The target is an epoxide hydrolase from Mycetocola, possibly a single domain of it: MNTSAPTPTTSAALDDLTARIRGTRLIANPWAGDSARGIPGERFARLLRTWSEDFDWRAHERRIRAYPWEIVGVGERALRVIHRRSTTPDAPTVVLLHGWPDSVLRFERVLPLLEDVNVVIPALPGFPFAPPLEGAPVSTADIAGMVAEAMTALGYARFVISAGDVGGTVAELLAAAHPERVSALHLTNLAAARAGMIDPTTATPEELAFAAVAGGWRQAHGGFVAEQATRPGTVTTILGDSPAALLAWMGEKLIDWAGSAGSFTYDDLLTWVSAVWHTGTAGTALSTYTVPVVLPARIETPTVYSAFAGDFMHAPRAFVERFVNLTALIEHPAGGHFAAWEAPAAYVEDLRRALALG

The starting design is an 80-residue minibinder: MKLFEAKVKESQHKLTPEVREDQIERLQNTIELLKKRLKKVTDPENKEEFKAVIEALELAVEMAKKNKEARIFVVVVRKL

This is the structural model for those sequences.
């Protein structure tokens, strides 16, 4: 029995969720048939029915709670982490950092591929399974400091970081702040703010082409960033009171940012959405959107970069090299934004290149 | 011999018609910026990179205008 595991959902909370789903008002939606305008209406209706009628949260909760959870650190800076120490002599150490809108669950499929590595997977502050976030919003810099403290408390002086999305920004900041501790990076994304740091008078043609595409993407798909950054209270209220709203908001991104239709079964998608719902973290997960990030001009840590073709942003080599000490960039034709889940073997192959640098 | 290869790839991410027009405008503005900078480039290798990317972006604009289903384009450049 692991007393550091996330608290089980009460029966009352499960009944409440079911009742709320069944009470969903399906209002006329003229965009329901157009996937460019949001989650497809037929898919949404089927997900809602599955969630209330055919989804067993308890089975997934038992699996999640069975991981080797530890609470590490002191007070409000404590992290809940999945920590599996390898029995392999002199095993290297990796920290796996997730992002928004997901959780530690993105790494479930890579964990069994790393039995010869010490693995630490923090539930990031404000996200599912983390200790409750009670105070002021946390920044990615705050999270980087908390991860560094947790690694000290666990006895790891040096480690590799593998990360993407929000976790990728945390990784950049942690490597910059503790170059003697972070021996290598494995990244699937650079911090989104990096696109705005290109000087158009000195940028390469490839970088300028990327900036144009990134601008187009932000116009088409970036509305969530602006709303979450400027009106997090409204988003919290909406997503916290309606499981249908949470499913639409989060499910759209899970479907849209995945590399293929097969990346998530209904059961997979509903598990990730249920994790947010039952932990009450739809609002606190927005914290890093509300606090501007201050990024160093360049990260000198040796970096392996994975470029997954199904991801929504395709940073070119010249762009990546500008901001990190790029040792290798590996292109993958399959896998999207959630590559550790979608293409775990390919993800681990690249991660092991970073481990070899350490 | 060709020094650079620039390819246009379509991502899986769809656009609405009105955002498609915005993307076309962004690509066109970038093409014009690159053409202005190209006039001042003296290094032959660097000239070839600019030309390859301009050509790829011009292709992306033409693809965006023709396709019923608007998508986000990715331009990938590789030194040969």
């Amino acid at each position: 029995m692991n007393t550091s595991a996330p608290t089980p959902t009460t029966s009352a909370a499960l009944d409440d969720l079911t009742a709320r789903i069944r009470g969903t008002r399906l209002i006329a939606n003229p965009w329901a048939g157009d996937s460019a305008r949001g989650i497809p209406g037929e898919r949404f209706a089927r997900l809602l029915r599955t969630w209330s009628e055919d989804f067993d949260w308890r089975a997934h909760e038992r699996r999640i709670r069975a991981y080797p959870w530890e609470i590490v650190g002191v007070g409000e800076r404590a992290l809940r982490v999945i920590h599996r120490r390898s029995t392999t002599p002199d095993a290297p150490t990796v920290v796996l950092l997730h992002g928004w809108p997901d959780s530690v669950l993105r790494f479930e499929r890579v964990l069994p591929l790393l039995e010869d590595v010490n693995v630490v997977i923090p539930a990031l502050p404000g996200f599912p399974f983390a200790p409750p976030l009670e105070g002021a919003p946390v920044s990615t810099a705050d999270i980087a400091g908390m991860v560094a403290e947790a690694m000290t408390a666990l006895g790891y002086a040096r480690f590799v970081i593998s990360a993407g999305d929000v976790g990728g920004t945390v990784a950049e900041l942690l490597a910059a702040a503790h170059p003697e501790r972070v021996s290598a990076l494995h990244l699937t994304n650079l911090a989104a703010a990096r696109a705005g740091m290109i000087d158009p008078t000195t940028a390469t043609p490839e970088e300028l082409a990327f900036a144009a595409v990134a601008g187009g993407w932000r116009q088409a798909h970036g509305g969530f960033v602006a709303e979450q950054a400027t009106r997090p209270g409204t988003v919290t209220t909406i997503l916290g009171d309606s499981p249908a709203a949470l499913l639409a908001w989060m499910g759209e991104k899970l479907i849209d940012w995945a590399g293929s239709a097969g990346s998530f079964t209904y059961d997979d998608l509903l598990t990730w959405v249920s994790a947010v719902w039952h932990t009450g973290t739809a609002g606190t997960a927005l914290s890093t959107y509300t606090v501007p990030v201050v990024l160093p001009a360049r990260i000198e840590t040796p970096t392996v970069y994975s470029a997954f073709a199904g991801d929504f942003m395709h940073a070119p080599r010249a762009f990546v090299e500008r901001f990190v000490n790029l040792t290798a960039l590996i292109e993958h034709p399959a896998g999207g934004h959630f590559a550790a889940w979608e293409a775990p073997a390919a993800y681990v192959e690249d991660l092991r290149r970073a481990l070899a640098l350490g | 011999m060709k020094l650079f290869e620039a390819k246009v790839k379509e991502s899986q991410h769809k656009l609405t018609p009105e955002v498609r027009e915005d993307q076309i405008e962004r690509l066109q503005n970038t093409i014009e910026l690159l053409k202005k900078r190209l006039k001042k480039v003296t290094d032959p290798e660097n000239k070839e990179e600019f030309k390859a990317v301009i050509e790829a972006l011009e292709l992306a604009v033409e693809m965006a205008k023709k396709n019923k289903e608007a998508r986000i384009f990715v331009v990938v450049v590789r030194k040969l």

The site centres on a helical stretch of the target from Pro205 to His221, with nearby patches around target Arg37, Pro200, Asp256 and Phe312. The binder meets it with two helices, a strand and loops. All structures and binding outcomes here are computed, not measured. Each trial mutates the current lead, the best binder so far, beginning with the starting design.

True or false: Arg37Val makes the design a weaker binder?

Result: True, it is predicted to be much weaker. Binder Arg37, in the first helix, hydrogen-bonds to the backbone of target Pro200 and Ala203. Valine's short side chain cannot make these bonds, which may explain why the variant has no reliably modelled binding position.

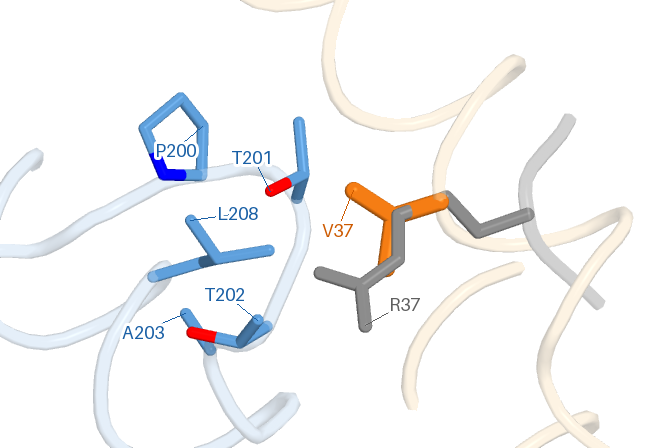
Binder Arg37Val is shown with the old side chain in gray and the new in orange, beside target Pro200, Ala203, Leu208 and neighbours in blue. The close-ups each come from a single predicted structure, whose polar contacts are dashed; the text follows the consensus of the predictions, so the two can differ.

Would you label Glu18Asn with Val77Arg a gain, a loss or neutral for binding?

Result: A predicted loss. In the current lead, Glu18 forms a salt bridge with target Arg37, and Val77 rests against target Glu206. Asparagine gives up the charge, while arginine adds bulk to the second strand. Either could hurt, and the modelled complex is too uncertain to say which.

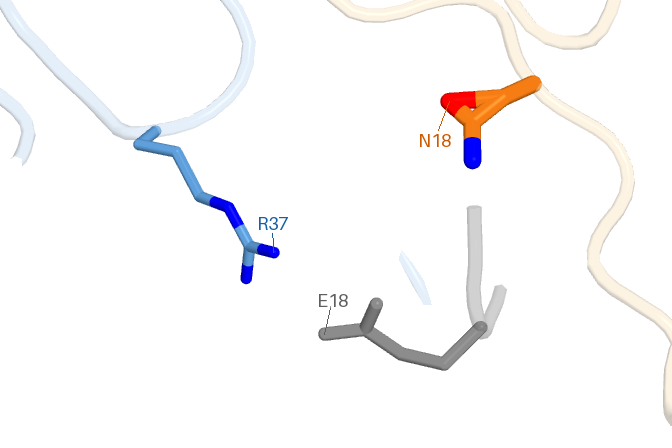
Binder Glu18Asn appears near target Arg37, with the variant overlaid on the earlier design's pose.

Imagine a binder differing from the current lead only by Arg26Met and Phe50Met. How would its affinity compare?

Result: Its predicted affinity is far lower. Binder Arg26 lies against target Gly215, and binder Phe50 against target Pro205. The methionines remove a charge and an aromatic ring suited to proline, but the variant cannot be placed with confidence, and neither mutation can be singled out.

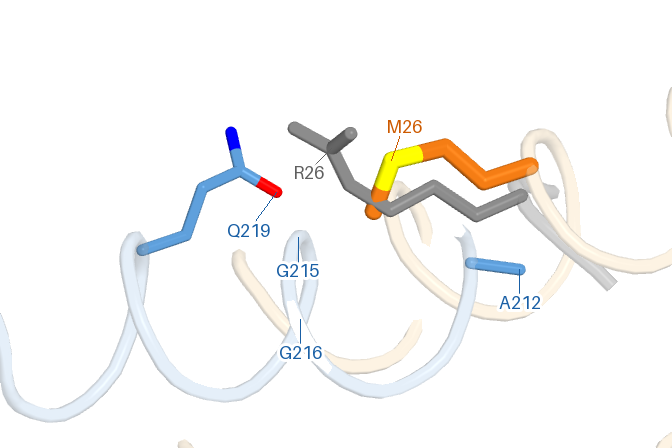
Binder Arg26Met is shown with target Ala212, Gly215, Gly216 and Gln219.

Does His13Phe weaken or strengthen the association with the target?

Result: It greatly strengthens predicted binding, and this variant becomes the current lead. In a binder loop, His13 touches target Asp256 and Phe312 and hydrogen-bonds to the Asp256 backbone. Phenylalanine loses that bond but keeps both neighbours and adds target Trp217, His221 and Trp257. A nonpolar ring probably suits this aromatic pocket better than polar histidine.

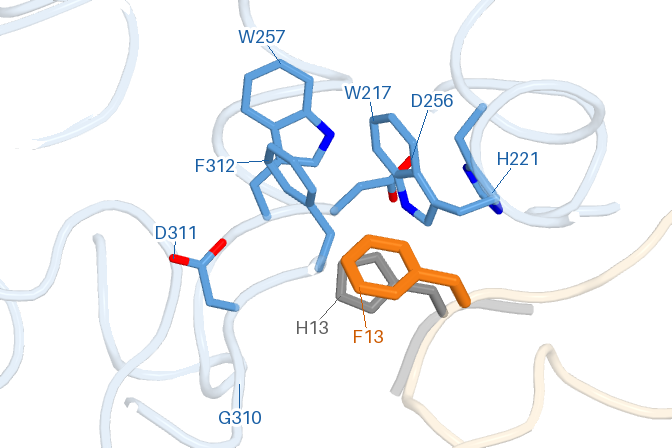
Binder His13Phe sits among target residues including Trp217, His221, Asp256, Trp257 and Phe312.

Would one anticipate Thr16Trp with Gln23Ser to bind less well than the current lead?

Result: Yes, weaker binding is predicted, and the pair is dropped. Tryptophan keeps the loop's contact with target Arg37 and reaches target Ala220, while serine loses glutamine's marginal contact with the target helix. Binder Asp22 and Arg26 gain hydrogen bonds to target Gln219, but binder Glu18 loses its salt bridge, a cost that may outweigh the additions.

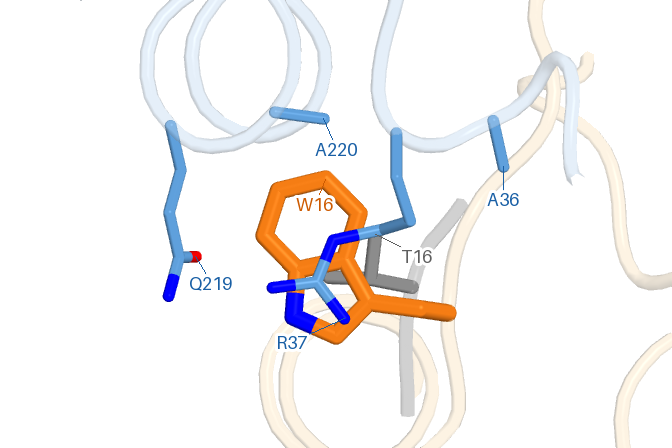
Binder Thr16Trp is drawn beside target Ala36, Arg37, Gln219 and Ala220.

Assume Val19Gln is introduced. Is binding predicted to drop?

Result: No, it is predicted to rise, so Gln19 is kept. In the first helix, valine touches target Gln219 and Ala220. Glutamine retains only Ala220, while binder Arg26 now also lies against target Gly216. The helices may settle together better, though the contacts do not clearly explain the gain.

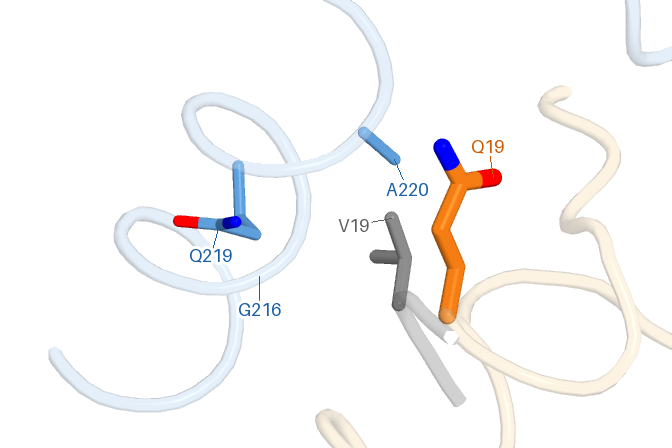
Binder Val19Gln appears with target Gly216, Gln219 and Ala220.

True or false: Phe13His with Arg26His makes the design a weaker binder?

Result: True, predicted binding falls sharply. Of the contacts made by binder Phe13, histidine keeps only target Phe312. Binder His26 trades packing against target Gly215 and Gly216 for a hydrogen bond to target Gln219, and binder Gln12 loses its hold on target Gly310. The earlier His13Phe trial suggests that the lost aromatic packing accounts for part of the damage.

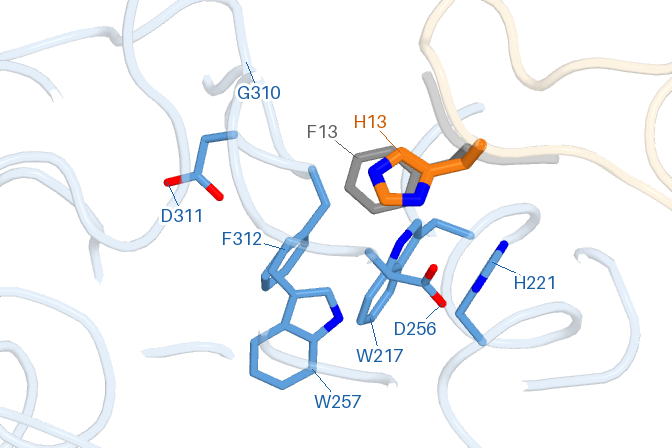
Binder Phe13His is shown amid target residues including Trp217, His221, Trp257, Gly310 and Phe312.

Is Lys9Arg a gain, a loss or neutral for binding?

Result: Neutral in the prediction, so the current lead stands. Lys9, in the binder's first strand, has no lasting contact with the target. Arginine reaches target Ala309 and hydrogen-bonds to its backbone, perhaps gaining only enough to pay for immobilizing a flexible side chain.

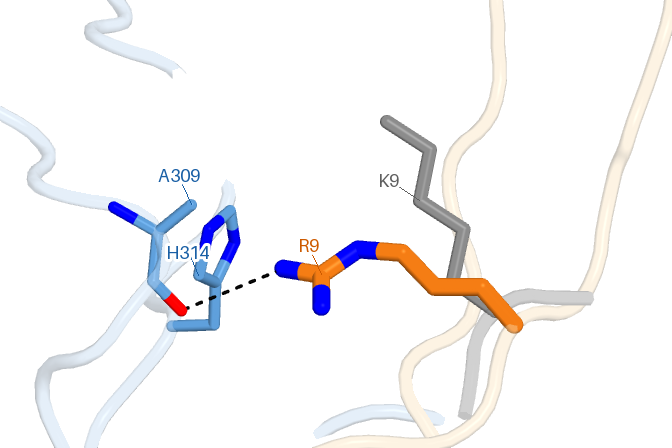
Binder Lys9Arg is drawn with target Ala309 and His314.

Imagine the current lead with just Leu27Tyr and Leu33Tyr added. How would its affinity compare?

Result: Predicted affinity is higher, and both first-helix mutations carry forward. Where binder Leu27 only grazes target Ala212, tyrosine packs against it and target Val213. Binder Tyr33 keeps leucine's contact with target Leu208 and extends to target Pro200, hydrogen-bonding to its backbone. Binder Arg26 also gains a bond to target Gln219. Longer reach plausibly helps, but this trial cannot divide the credit.

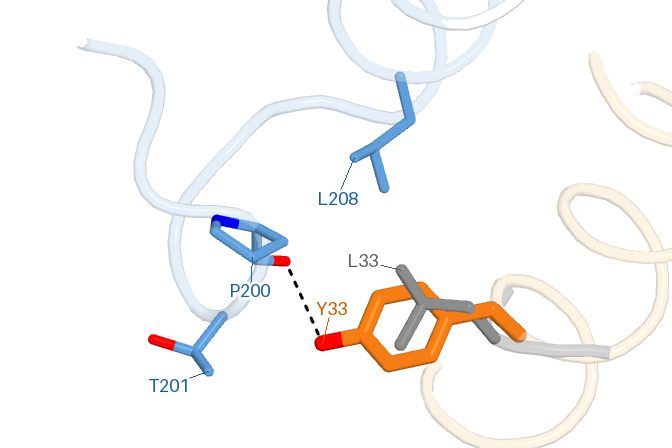
Binder Leu33Tyr appears beside target Pro200, Thr201 and Leu208.

Does Arg26His alone weaken or strengthen the association?

Result: It weakens the modelled association and is not kept. Histidine preserves the hydrogen bond to target Gln219 but no longer covers target Gly215 and Gly216. Glycines leave a helix's backbone exposed, and arginine's long side chain seems better able to lie along it.

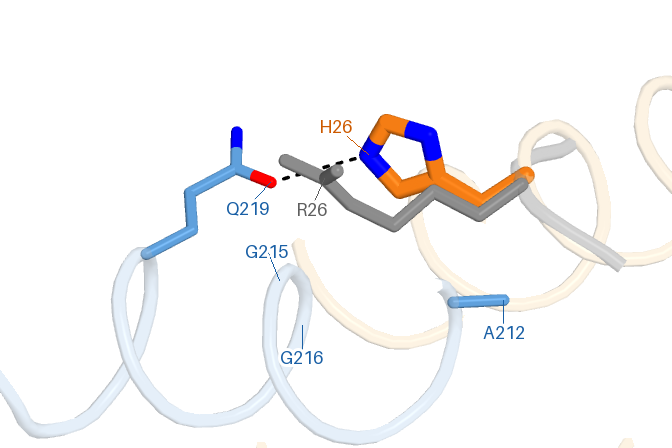
Binder Arg26His is shown against target Ala212, Gly215, Gly216 and Gln219.

Would one anticipate Lys9Arg with Val75Pro to bind less well than the current lead?

Result: No, better binding is predicted, and both are kept. Binder Arg9 hydrogen-bonds to target His314 and the Ala309 backbone, where lysine only brushes Ala309. In the second strand, proline shifts position 75 from target Ala209 to Val213, and binder Val53 replaces Val77 against target Glu206. Since Lys9Arg alone is neutral in an earlier design, the gain probably comes from proline or from the combination.

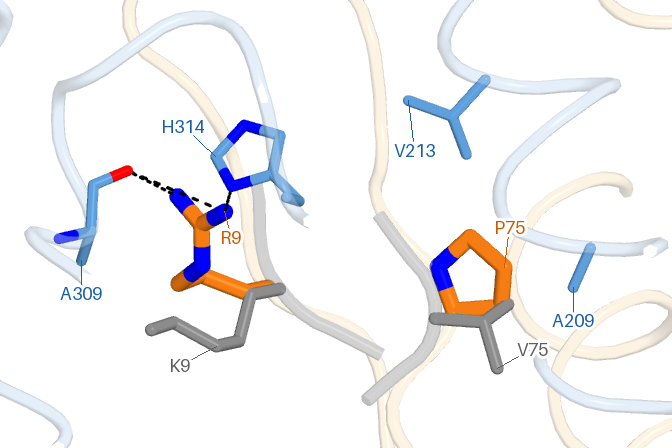
Binder Lys9Arg and Val75Pro are drawn with target Ala209, Val213, Ala309 and His314.

Assume Arg37Lys is introduced into the binder. Is binding predicted to drop?

Result: No, it is predicted to stay about level, and arginine remains. Lysine keeps the backbone hydrogen bond to target Pro200 but loses the one to target Ala203. Set beside the valine result, this suggests that a long, positive hydrogen-bond donor is enough here.

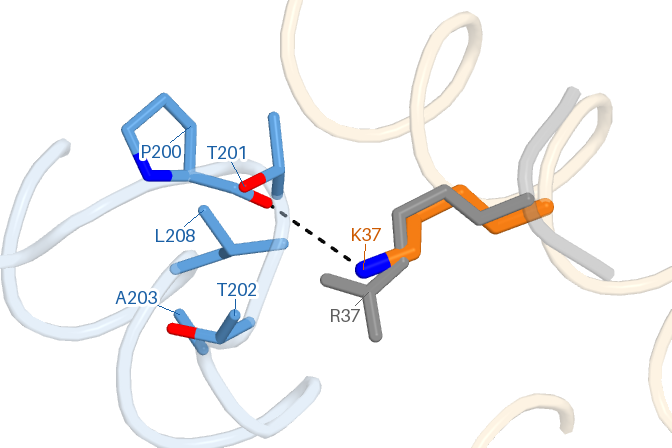
Binder Arg37Lys appears with target Pro200, Thr201, Thr202, Ala203 and Leu208.

True or false: Phe13Tyr makes the design a weaker binder?

Result: False; predicted binding barely shifts, and phenylalanine stays. Tyrosine preserves the pocket contacts and adds hydrogen bonds to the backbone of target Gly310 and Phe312. These may merely repay the cost of taking its hydroxyl out of water.

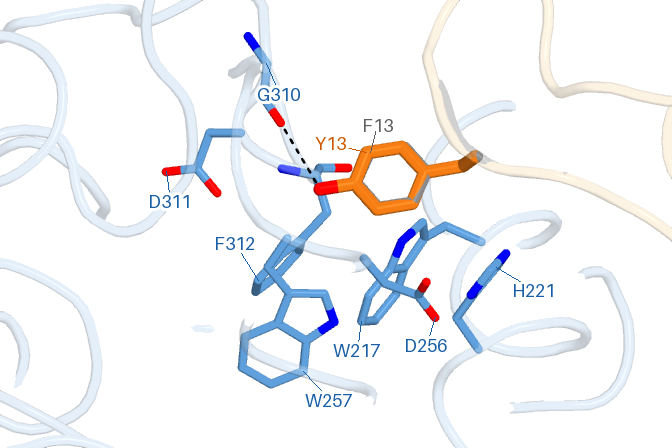
Binder Phe13Tyr sits among target residues including Trp217, Trp257, Gly310 and Phe312.

Which label fits Tyr27Leu with Asn46Glu: gain, loss or neutral?

Result: Neutral for predicted binding, so neither is adopted. Leucine only skims target Ala212 and Val213, where tyrosine packs, and binder position 46 in the second helix makes no stable contact either way. This hints that binder Tyr33 matters more than Tyr27, although the glutamate could mask a loss.

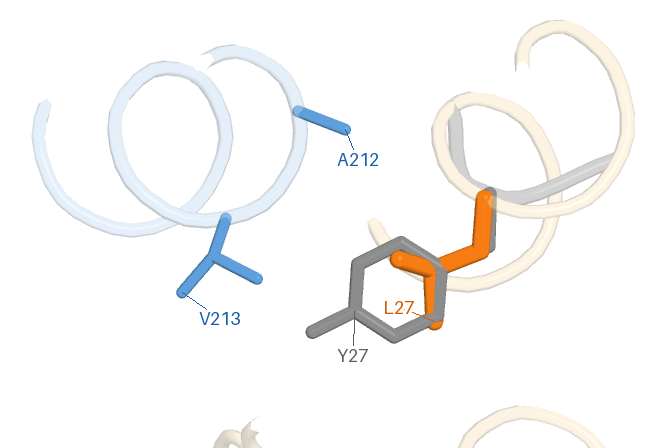
Binder Tyr27Leu is shown next to target Ala212 and Val213.

The best design overall carries Lys9Arg, His13Phe, Val19Gln, Leu27Tyr, Leu33Tyr and Val75Pro. Its interface is confidently modelled, and it is predicted to bind far better than the start.

Its sequence is: MKLFEAKVRESQFKLTPEQREDQIERYQNTIEYLKKRLKKVTDPENKEEFKAVIEALELAVEMAKKNKEARIFVPVVRKL

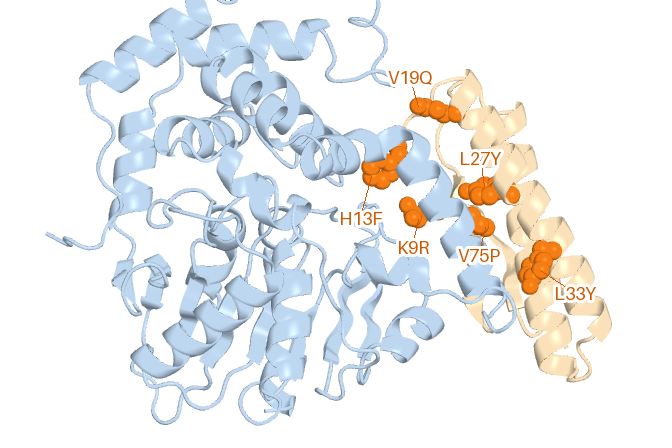
The final complex shows the target in pale blue and the binder in pale orange, with side chains that differ from the start as orange spheres.

What, then, does this target want from a binder? The predictions favor phenylalanine or tyrosine at binder position 13, in the pocket lined by target Trp217, His221, Trp257 and Phe312. Along the binder's first helix, they favor glutamine at 19, arginine at 26 across the target's glycines, and arginine or lysine at 37 to reach the target Pro200 backbone. Binder Tyr27 with Tyr33, and Arg9 with Pro75, are supported as pairs.

The predictions argue against histidine at binder positions 13 or 26 and valine at 37. They also disfavor the pairs Glu18Asn with Val77Arg, Arg26Met with Phe50Met, and Thr16Trp with Gln23Ser. Overall, they reward side chains matched to the local surface more reliably than extra hydrogen bonds.